# Dressing a nanobody for the toxin RelE

The target is the addiction module toxin RelE from Bacteroidota, and the binder is a nanobody.

Target sequence: MKKQIEVALTDEADEFVEHLPPAVRKKIATAFEKTQAGHHGDWFKKLSSTEDLWEFRIDGPNHTYRLFAFWDSRGETETLVVCTHGLDKKTQKTPKADIAKAERIRRAYFS

Starting nanobody: EVQLVESGGGLVQAGGSLRLSCAASGFTFSNRRMTWYRQAPGKEREWVAAIFFSGRTEYADSVKGRFTISRDNSKNTVYLQMNSLKPEDTAVYYCNVGIIRSDGPRKDYWGQGTQVTVSS

Structure prediction before any mutation:
């Protein structure tokens, strides 16, 4: 049986998404479904400055929303994409502090 | 504290209907995949239905067309509407969620279960 991809969220990522406008949450849901279906595209990319981090990028009318993520392929029946936390910034650059935070969360997850 | 409390089980005649509820607390409900499982006496626990973040639903073949999973995010509750019940549906039904804290690994949580008994 083929391994399923599931997007899962930490408590911090959950809180971020819960407080977003409904239209943005719908766009996030679509991005998650496309990723879980195994599709590739601009909504979910590896961060080139990192070894293990990925980023969902969701464009809204006035903001760009980002969810940092990593893969967990250890499961027998499913592979997880774990969202560590979200970011709501007007800039296109990914802050170094958020990369460090995602790395810390990833390390805690695998500990 | 993560808690899941199932309710709505009971005794019903074949062909009847029941609606199960799972009240959830201690986590952000609206962004989580929620899952129903069941376990009949002497058998392994089996997956029944899931509802995803997007609202998409999936069902085990044995219940497809008869059962409907749904959620009410304002009440932090997931439901399982069971129609056209058969004696083979007799089981304890469990609600399940996986939770990931930002400071640790994923942990699965289960409710206490609610008994469904379908008589012929």
């Amino acid at each position: 049986m083929k391994k399923q991809i599931e997007v899962a969220l930490t408590d911090e990522a959950d809180e971020f998404v819960e407080h977003l406008p409904p239209a943005v949450r719908k766009k996030i849901a679509t991005a998650f479904e496309k990723t879980q279906a195994g599709h590739h595209g601009d909504w979910f990319k590896k961060l080139s400055s990192t070894e293990d981090l990925w980023e969902f990028r969701i464009d809204g009318p006035n903001h760009t929303y980002r969810l940092f993520a990593f893969w967990d392929s250890r499961g027998e029946t499913e592979t997880l994409v774990v969202c560590t936390h979200g970011l709501d910034k007007k800039t296109q650059k990914t802050p170094k502090a958020d990369i460090a935070k995602a790395e810390r969360i990833r390390r805690a997850y695998f500990s | 504290e993560v808690q899941l409390v199932e309710s709505g089980g009971g005794l019903v005649q074949a062909g009847g209907s029941l609606r199960l509820s799972c009240a959830a607390s201690g986590f952000t409900f609206s962004n989580r995949r929620m899952t129903w499982y069941r376990q009949a006496p002497g058998k392994e626990r089996e997956w029944v239905a899931a509802i995803f973040f997007s609202g998409r639903t999936e069902y085990a073949d044995s219940v497809k067309g008869r059962f409907t999973i749904s959620r009410d995010n304002s009440k932090n509750t997931v439901y399982l509407q069971m129609n056209s019940l058969k004696p083979e549906d007799t089981a304890v039904y469990y609600c399940n969620v996986g939770i990931i804290r930002s400071d640790g690994p994923r942990k699965d949580y289960w409710g206490q279960g609610t008994q469904v008994t379908v008589s012929s």

Every structure here was modelled and every change in binding was computed; nothing was measured.

## N31Q with R56F

We began with two edits to the starting design, our first incumbent: N31Q in CDR1 and R56F in CDR2. The pair came out behind in the prediction. In the incumbent, N31 hydrogen-bonded to the target's D14, while R56 paired its positive charge with the negative charge of the target's E33. Q31 stayed polar but only grazed L9, D14, V17 and E18. F56 lay against the target's Q4, and the salt bridge was gone. A likely reason is that an uncharged ring cannot replace arginine's attraction to an acid, though the two edits were not separated. The incumbent stayed.

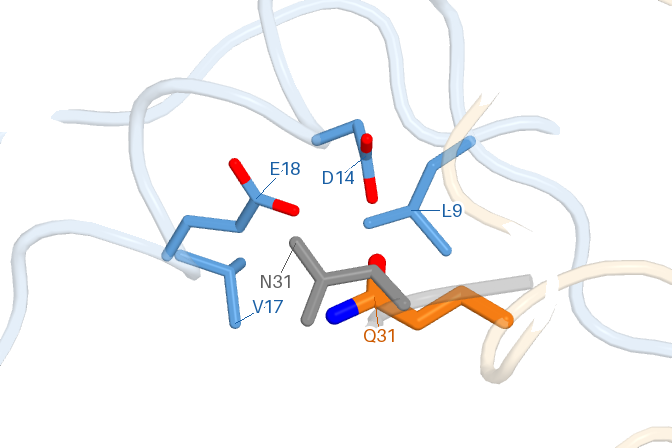
Close-up of N31Q, with the old side chain in gray, the new one in orange and target residues L9, D14, V17 and E18 in blue. Only one of the repeated predictions is pictured each time, with dashes for its possible hydrogen bonds; the text goes by what most predictions agree on, which may be fewer bonds.

## F52K with P105K and K107R

The next step, again on the starting design, put a lysine at 52 in CDR2, another at 105 in CDR3, and changed K107 to arginine, also in CDR3. The modelled interface deteriorated. Yet K52 looked good by itself: where F52 had only brushed the target's E33, the lysine lay along E6 and formed a salt bridge with E78. K105 lost the light touch that P105 had on A108 and Y109, and position 107 had no steady contact before or after. Elsewhere, the binder's S102 no longer packed against I105. Something outweighed the new salt bridge, but the contacts do not say which edit was to blame. The starting design remained the incumbent.

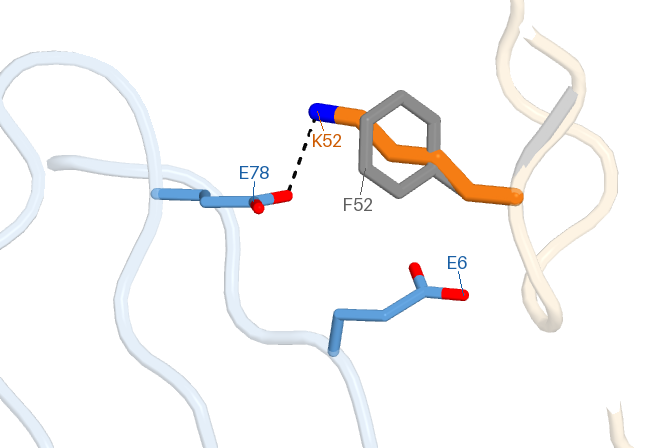
Close-up of F52K, with the old binder laid onto the new pose and target residues E6 and E78 shown.

## S30A with S54N

Two serines were edited next: S30A in CDR1 and S54N in CDR2. Together they made a poorer predicted binder. S30 had hydrogen-bonded to the target's E18, and A30 reached nothing steadily. S54 had bonded to and packed against E33; N54 merely skimmed E33 and Q36. For S30A the inference is simple, since alanine's side chain has no polar group with which to hydrogen-bond. Asparagine does have one, so its weaker contact may be a matter of size or fit. The incumbent was unchanged.

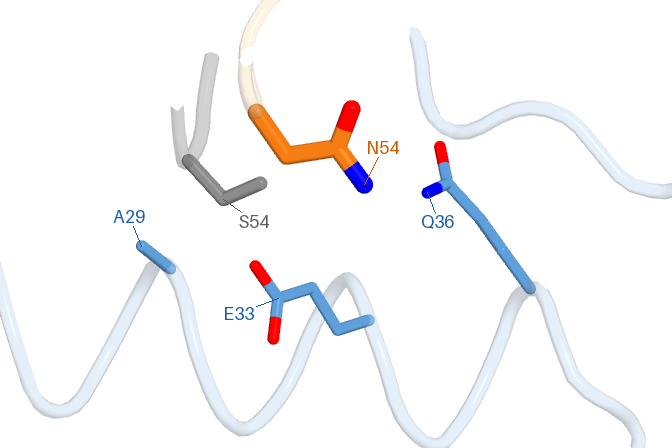
Close-up of S54N, with target residues A29, E33 and Q36.

## G104S

Here a single edit was tried, G104S in CDR3, so its effect can be read alone. It was predicted to be harmful. Both the glycine and the serine made only slight contact with the target's A108 and Y109, so little changed at the position itself. The visible difference was in CDR1, where the binder's T28 stopped packing against D14. Why a small change in CDR3 should go with that loss is not clear from the contacts. The starting design was kept.

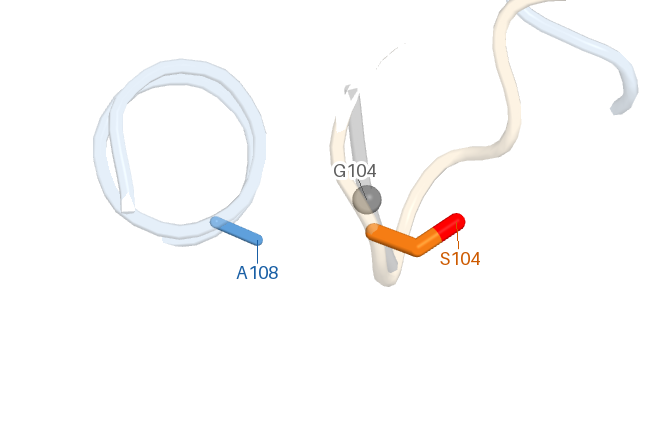
Close-up of G104S, with target residue A108.

## F52Q with F53V

This step replaced two neighbouring phenylalanines in CDR2, F52Q and F53V. The result fell behind the incumbent in the prediction. F53 had been well buried against the target's V17, A29 and F32, a greasy patch, and V53 touched nothing steadily. Q52 also lost the faint contact F52 had with E33, and the binder's R32 gave up its salt bridge with D14. Valine is much smaller than phenylalanine, which probably left it short of the patch, although Q52 may share the blame. The incumbent held.

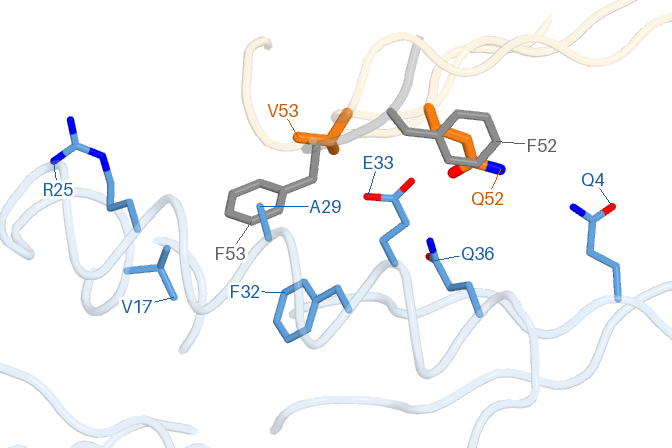
Close-up of F52Q and F53V, with target residues Q4, V17, R25, A29, F32, E33 and Q36.

## R32G with R56D and S102Y

Three loops were edited at once: R32G in CDR1, R56D in CDR2 and S102Y in CDR3. The prediction put this variant far behind, and the model could not settle on how it would bind, so its new contacts cannot be read. What was at stake is clearer. R32 had held the backbone of L9 and the acid D14, R56 had paired with E33, and S102 had used its own backbone to bond to D11 while packing on I105. R56D swapped a positive charge for a negative one beside an acid, so repulsion is a plausible part of the loss. The starting design stood.

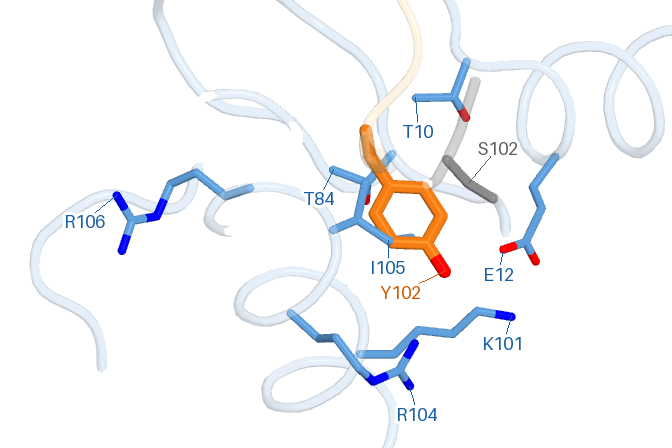
Close-up of S102Y, with the variant laid onto the earlier design's pose and target residues T10, E12, T84, K101, R104, I105 and R106 shown.

## I100N with R101N and R106Y

All three edits in this step fell in CDR3. The outcome was a large predicted loss, again without a dependable binding pose. I100 had sat against the target's T10, V82 and Y109, with a backbone-to-backbone hydrogen bond to D11. R101 had packed on D11, and R106 had formed a salt bridge with E78. The edits put a polar side chain in a largely nonpolar spot and removed two positive charges near acids. Either change could plausibly hurt, and this step cannot tell them apart. There was no change of incumbent.

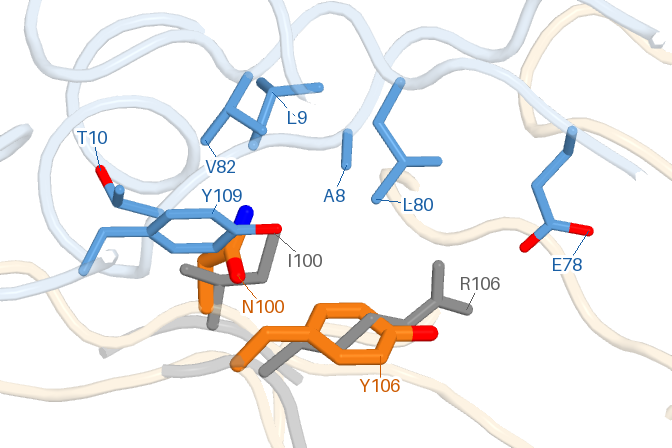
Close-up of I100N and R106Y, with target residues A8, L9, T10, E78, L80, V82 and Y109.

## I100G

Next came I100G in CDR3, on its own. It was predicted to be very harmful, and no reliable pose emerged. With one edit, the loss belongs to this position. Glycine has no side chain to fill the space that isoleucine occupied against T10, V82 and Y109, and that missing bulk is the likeliest explanation. The starting design carried on as the incumbent.

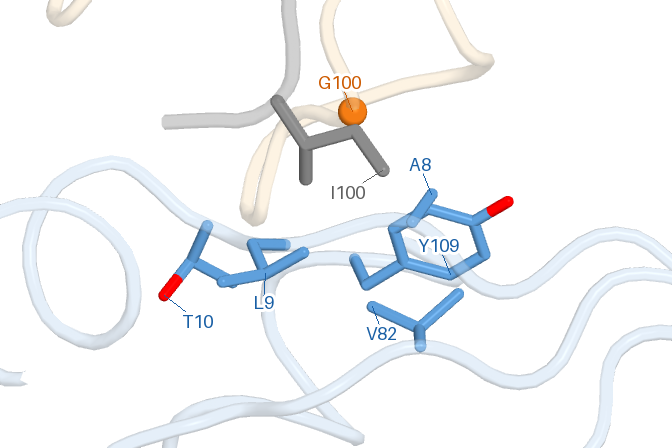
Close-up of I100G, with the variant laid onto the earlier design's pose and target residues A8, L9, T10, V82 and Y109 shown.

## R33I with P105Y

This step paired R33I in CDR1 with P105Y in CDR3. It came out far behind in the prediction. R33 had packed on the target's E6 and formed a salt bridge with it; I33 made only passing contact with E6 and V7. Y105 did find a surface, packing against A108, and the binder's R56 gained a hydrogen bond to Q4, but S102 came away from I105. The lost charge pairing at 33 is a reasonable suspect, since isoleucine offers an acid nothing in return. The incumbent remained.

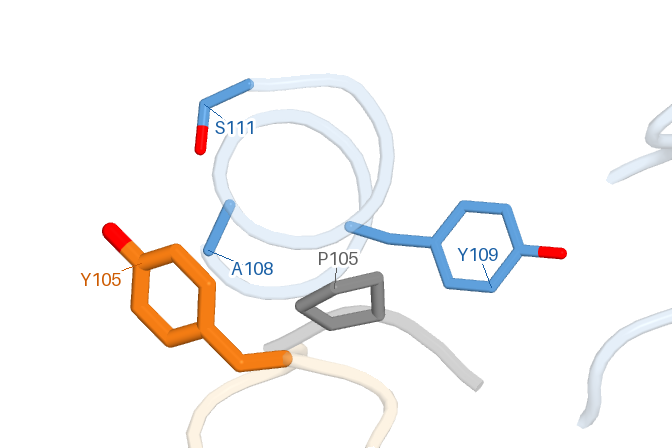
Close-up of P105Y, with target residues A108, Y109 and S111.

## N31I with F53M

Two positions seen earlier came back, with N31I in CDR1 and F53M in CDR2. The modelled interface improved, and this variant became the new incumbent. I31 gave up the hydrogen bond to D14 but packed on L9 and D14. M53 left the V17, A29 and F32 patch and settled on V7 and L9. T28 gained hydrogen bonds to D14 and E18, and F52 now packed on E78. There were costs: R32 and R33 lost their salt bridges with D14 and E6, and I100 no longer packed on V82. Nonpolar side chains suit L9 and V7, which may explain the gain, but the edits were tried only as a pair.

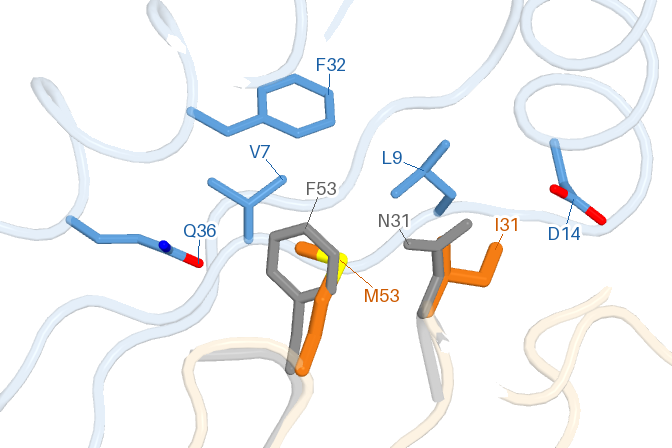
Close-up of N31I and F53M, with the old binder laid onto the new pose and target residues V7, L9, D14, F32 and Q36 shown.

## R32Y with I100F and G104E

On the new incumbent, this step made R32Y in CDR1 and two CDR3 edits, I100F and G104E. It was a much poorer predicted binder, and the nanobody sat differently on the target. R32's hydrogen bond to the backbone of L9 disappeared, with no steady contact from Y32. F100 packed on L9, V17, A29 and F32 instead of L9, T10 and Y109, and the backbone bond to D11 was lost. E104 touched nothing steadily. Phenylalanine is bulkier than isoleucine and may not fit the same place, but three edits at once leave that open. The incumbent stayed.

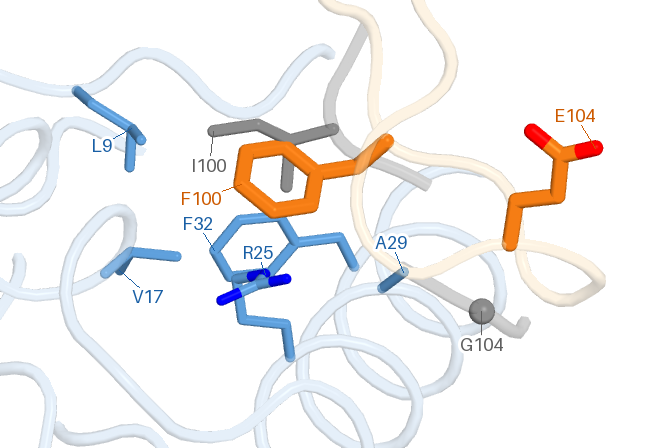
Close-up of I100F and G104E, with the old binder laid onto the new pose and target residues L9, V17, R25, A29 and F32 shown.

## F52K

Now F52K in CDR2 was tried alone on the incumbent carrying I31 and M53. It came out ahead in the prediction and was carried forward. F52 had packed on the target's E6 and E78; K52 kept the contact with E6 and added a salt bridge with E78. R56 also gained hydrogen bonds to the backbone of I5 and Q36. Against that, T28 lost its bond to E18, and the binder's D103 came near D11, like charge facing like. A positive side chain between two acids is the simplest reading of the gain.

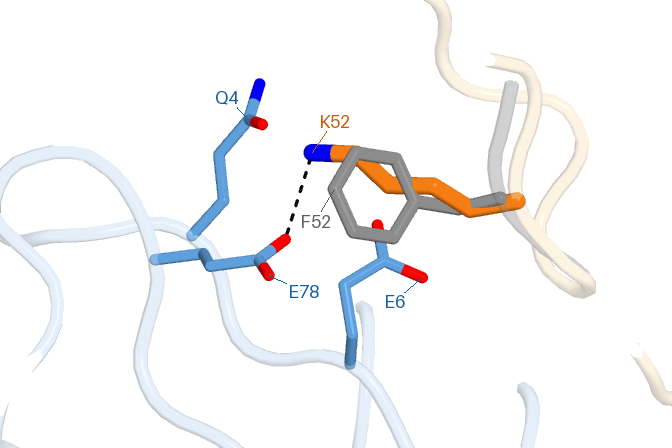
Close-up of F52K, with target residues Q4, E6 and E78.

## S54N with S102A

Two serines were edited here, S54N in CDR2 and S102A in CDR3. The predicted loss was large, and the pose could not be trusted. In the incumbent, S54 hydrogen-bonded to E6. S102 packed on T10 and I105, bonded to D11 through its backbone, and also hydrogen-bonded to D11 and E12. Alanine cannot make side-chain hydrogen bonds, which may account for part of the damage; how much came from N54 is unknown. The incumbent was retained.

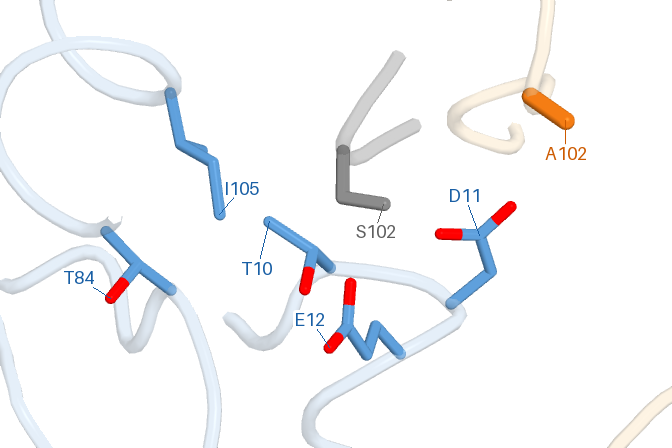
Close-up of S102A, with the variant laid onto the earlier design's pose and target residues T10, D11, E12, T84 and I105 shown.

## E58D with P105K and R106I

This step combined E58D in CDR2 with P105K and R106I in CDR3. The trio was a better predicted binder and became the incumbent. K105 hydrogen-bonded to S111 and to the backbone of A108, where P105 had made no steady contact. I106 brushed Y109, while R106 had been idle. D58 lost E58's bond to T77 and still sat near E78, an unfavourable pairing of like charges. S102 let go of E12 and I105, but D103 moved out of D11's reach. K105's new bonds are the clearest gain on view, though the step does not isolate them.

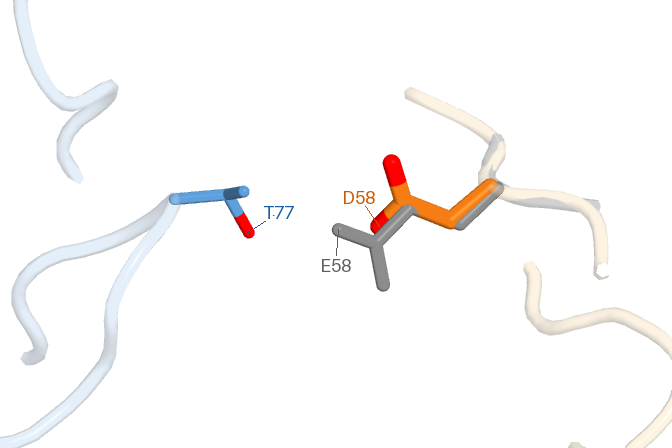
Close-up of E58D, with target residue T77.

## I100T

Position 100 in CDR3 was edited alone once more, this time to threonine. I100T was predicted to be severely harmful, with no pose to rely on. The isoleucine had packed on T10 and Y109 and shared a backbone-to-backbone hydrogen bond with D11. Threonine is smaller and more polar, so it probably fills this nonpolar contact less well. The incumbent was untouched.

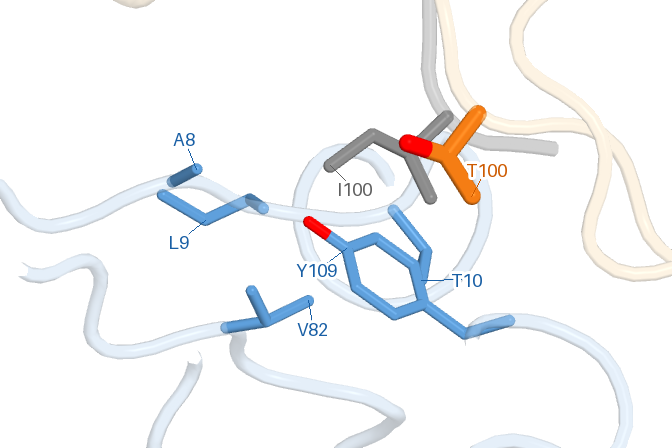
Close-up of I100T, with the variant laid onto the earlier design's pose and target residues A8, L9, T10, V82 and Y109 shown.

## S54T with R56A and I106L

The edits were S54T and R56A in CDR2, and I106L in CDR3. The modelled interface deteriorated badly. R56 had been doing a great deal: a salt bridge with E6, contact with Q4, and hydrogen bonds to Q4 and to the backbone of I5 and Q36. A56 did none of it. T54 traded a bond to E6 for a light touch on E33 and Q36, L106 lost I106's slight contact, and K52's salt bridge with E78 broke. Removing arginine's charge and length is the likeliest cause, without proof from this step. The incumbent survived.

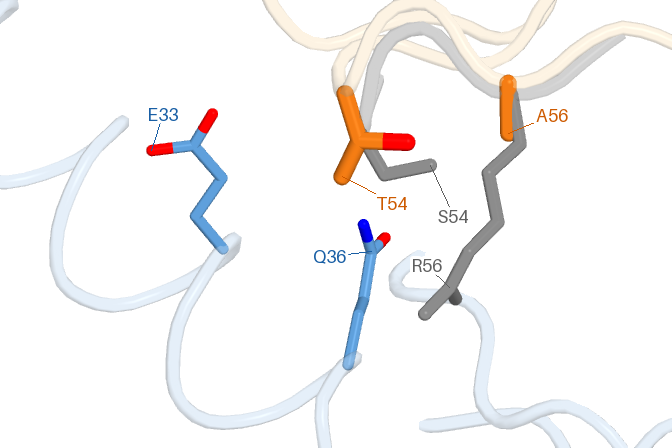
Close-up of S54T and R56A, with the old binder laid onto the new pose and target residues E33 and Q36 shown.

## R32V with I100V

The last step joined R32V in CDR1 to I100V in CDR3. It landed far behind the incumbent in the prediction. V100 kept every listed contact of I100: T10, Y109 and the backbone bond to D11. V32, however, lost the hydrogen bond to the backbone of L9, as a nonpolar side chain must, and M53 came off V7. That points towards position 32, although the smaller V100 cannot be cleared.

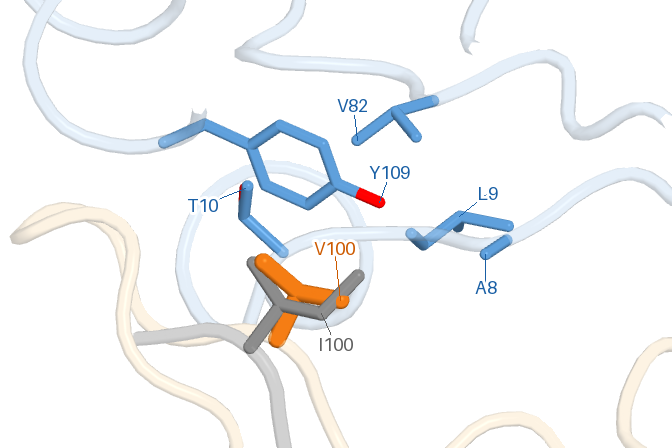
Close-up of I100V, with target residues A8, L9, T10, V82 and Y109.

The overall best was therefore the incumbent from the E58D, P105K and R106I step, which also carried N31I, F53M and F52K. It was predicted to bind far better than the starting design.

Final nanobody: EVQLVESGGGLVQAGGSLRLSCAASGFTFSIRRMTWYRQAPGKEREWVAAIKMSGRTDYADSVKGRFTISRDNSKNTVYLQMNSLKPEDTAVYYCNVGIIRSDGKIKDYWGQGTQVTVSS

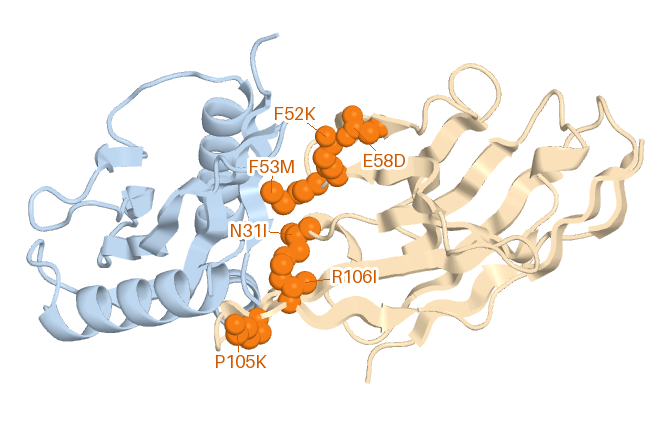
The whole final complex, with the target in pale blue, the binder in pale orange and the side chains that differ from the start as orange spheres.

## What this target wants from a binder

The predictions favor isoleucine at 100, against T10 and Y109. Glycine and threonine each failed there alone; asparagine, phenylalanine and valine failed in company.

They also favor positive charge facing the target's acids. Lysine at 52, near E6 and E78, helped when tried alone, though not in its earlier combination. Arginine at 56 looks valuable, since phenylalanine, aspartate and alanine all accompanied losses. Arginines at 32 and 33 are best kept: every replacement came with a large loss, but never alone.

Near L9 and V7, isoleucine at 31 and methionine at 53 were favored as a pair. Serines at 54 and 102 seem worth keeping, again on evidence from combined edits. Lysine at 105 is promising but unproven, having appeared in one losing and one winning combination. Glycine at 104 is safer than serine.

What to avoid, then, is shrinking or adding polarity at 100, and giving up positive charge beside the acids.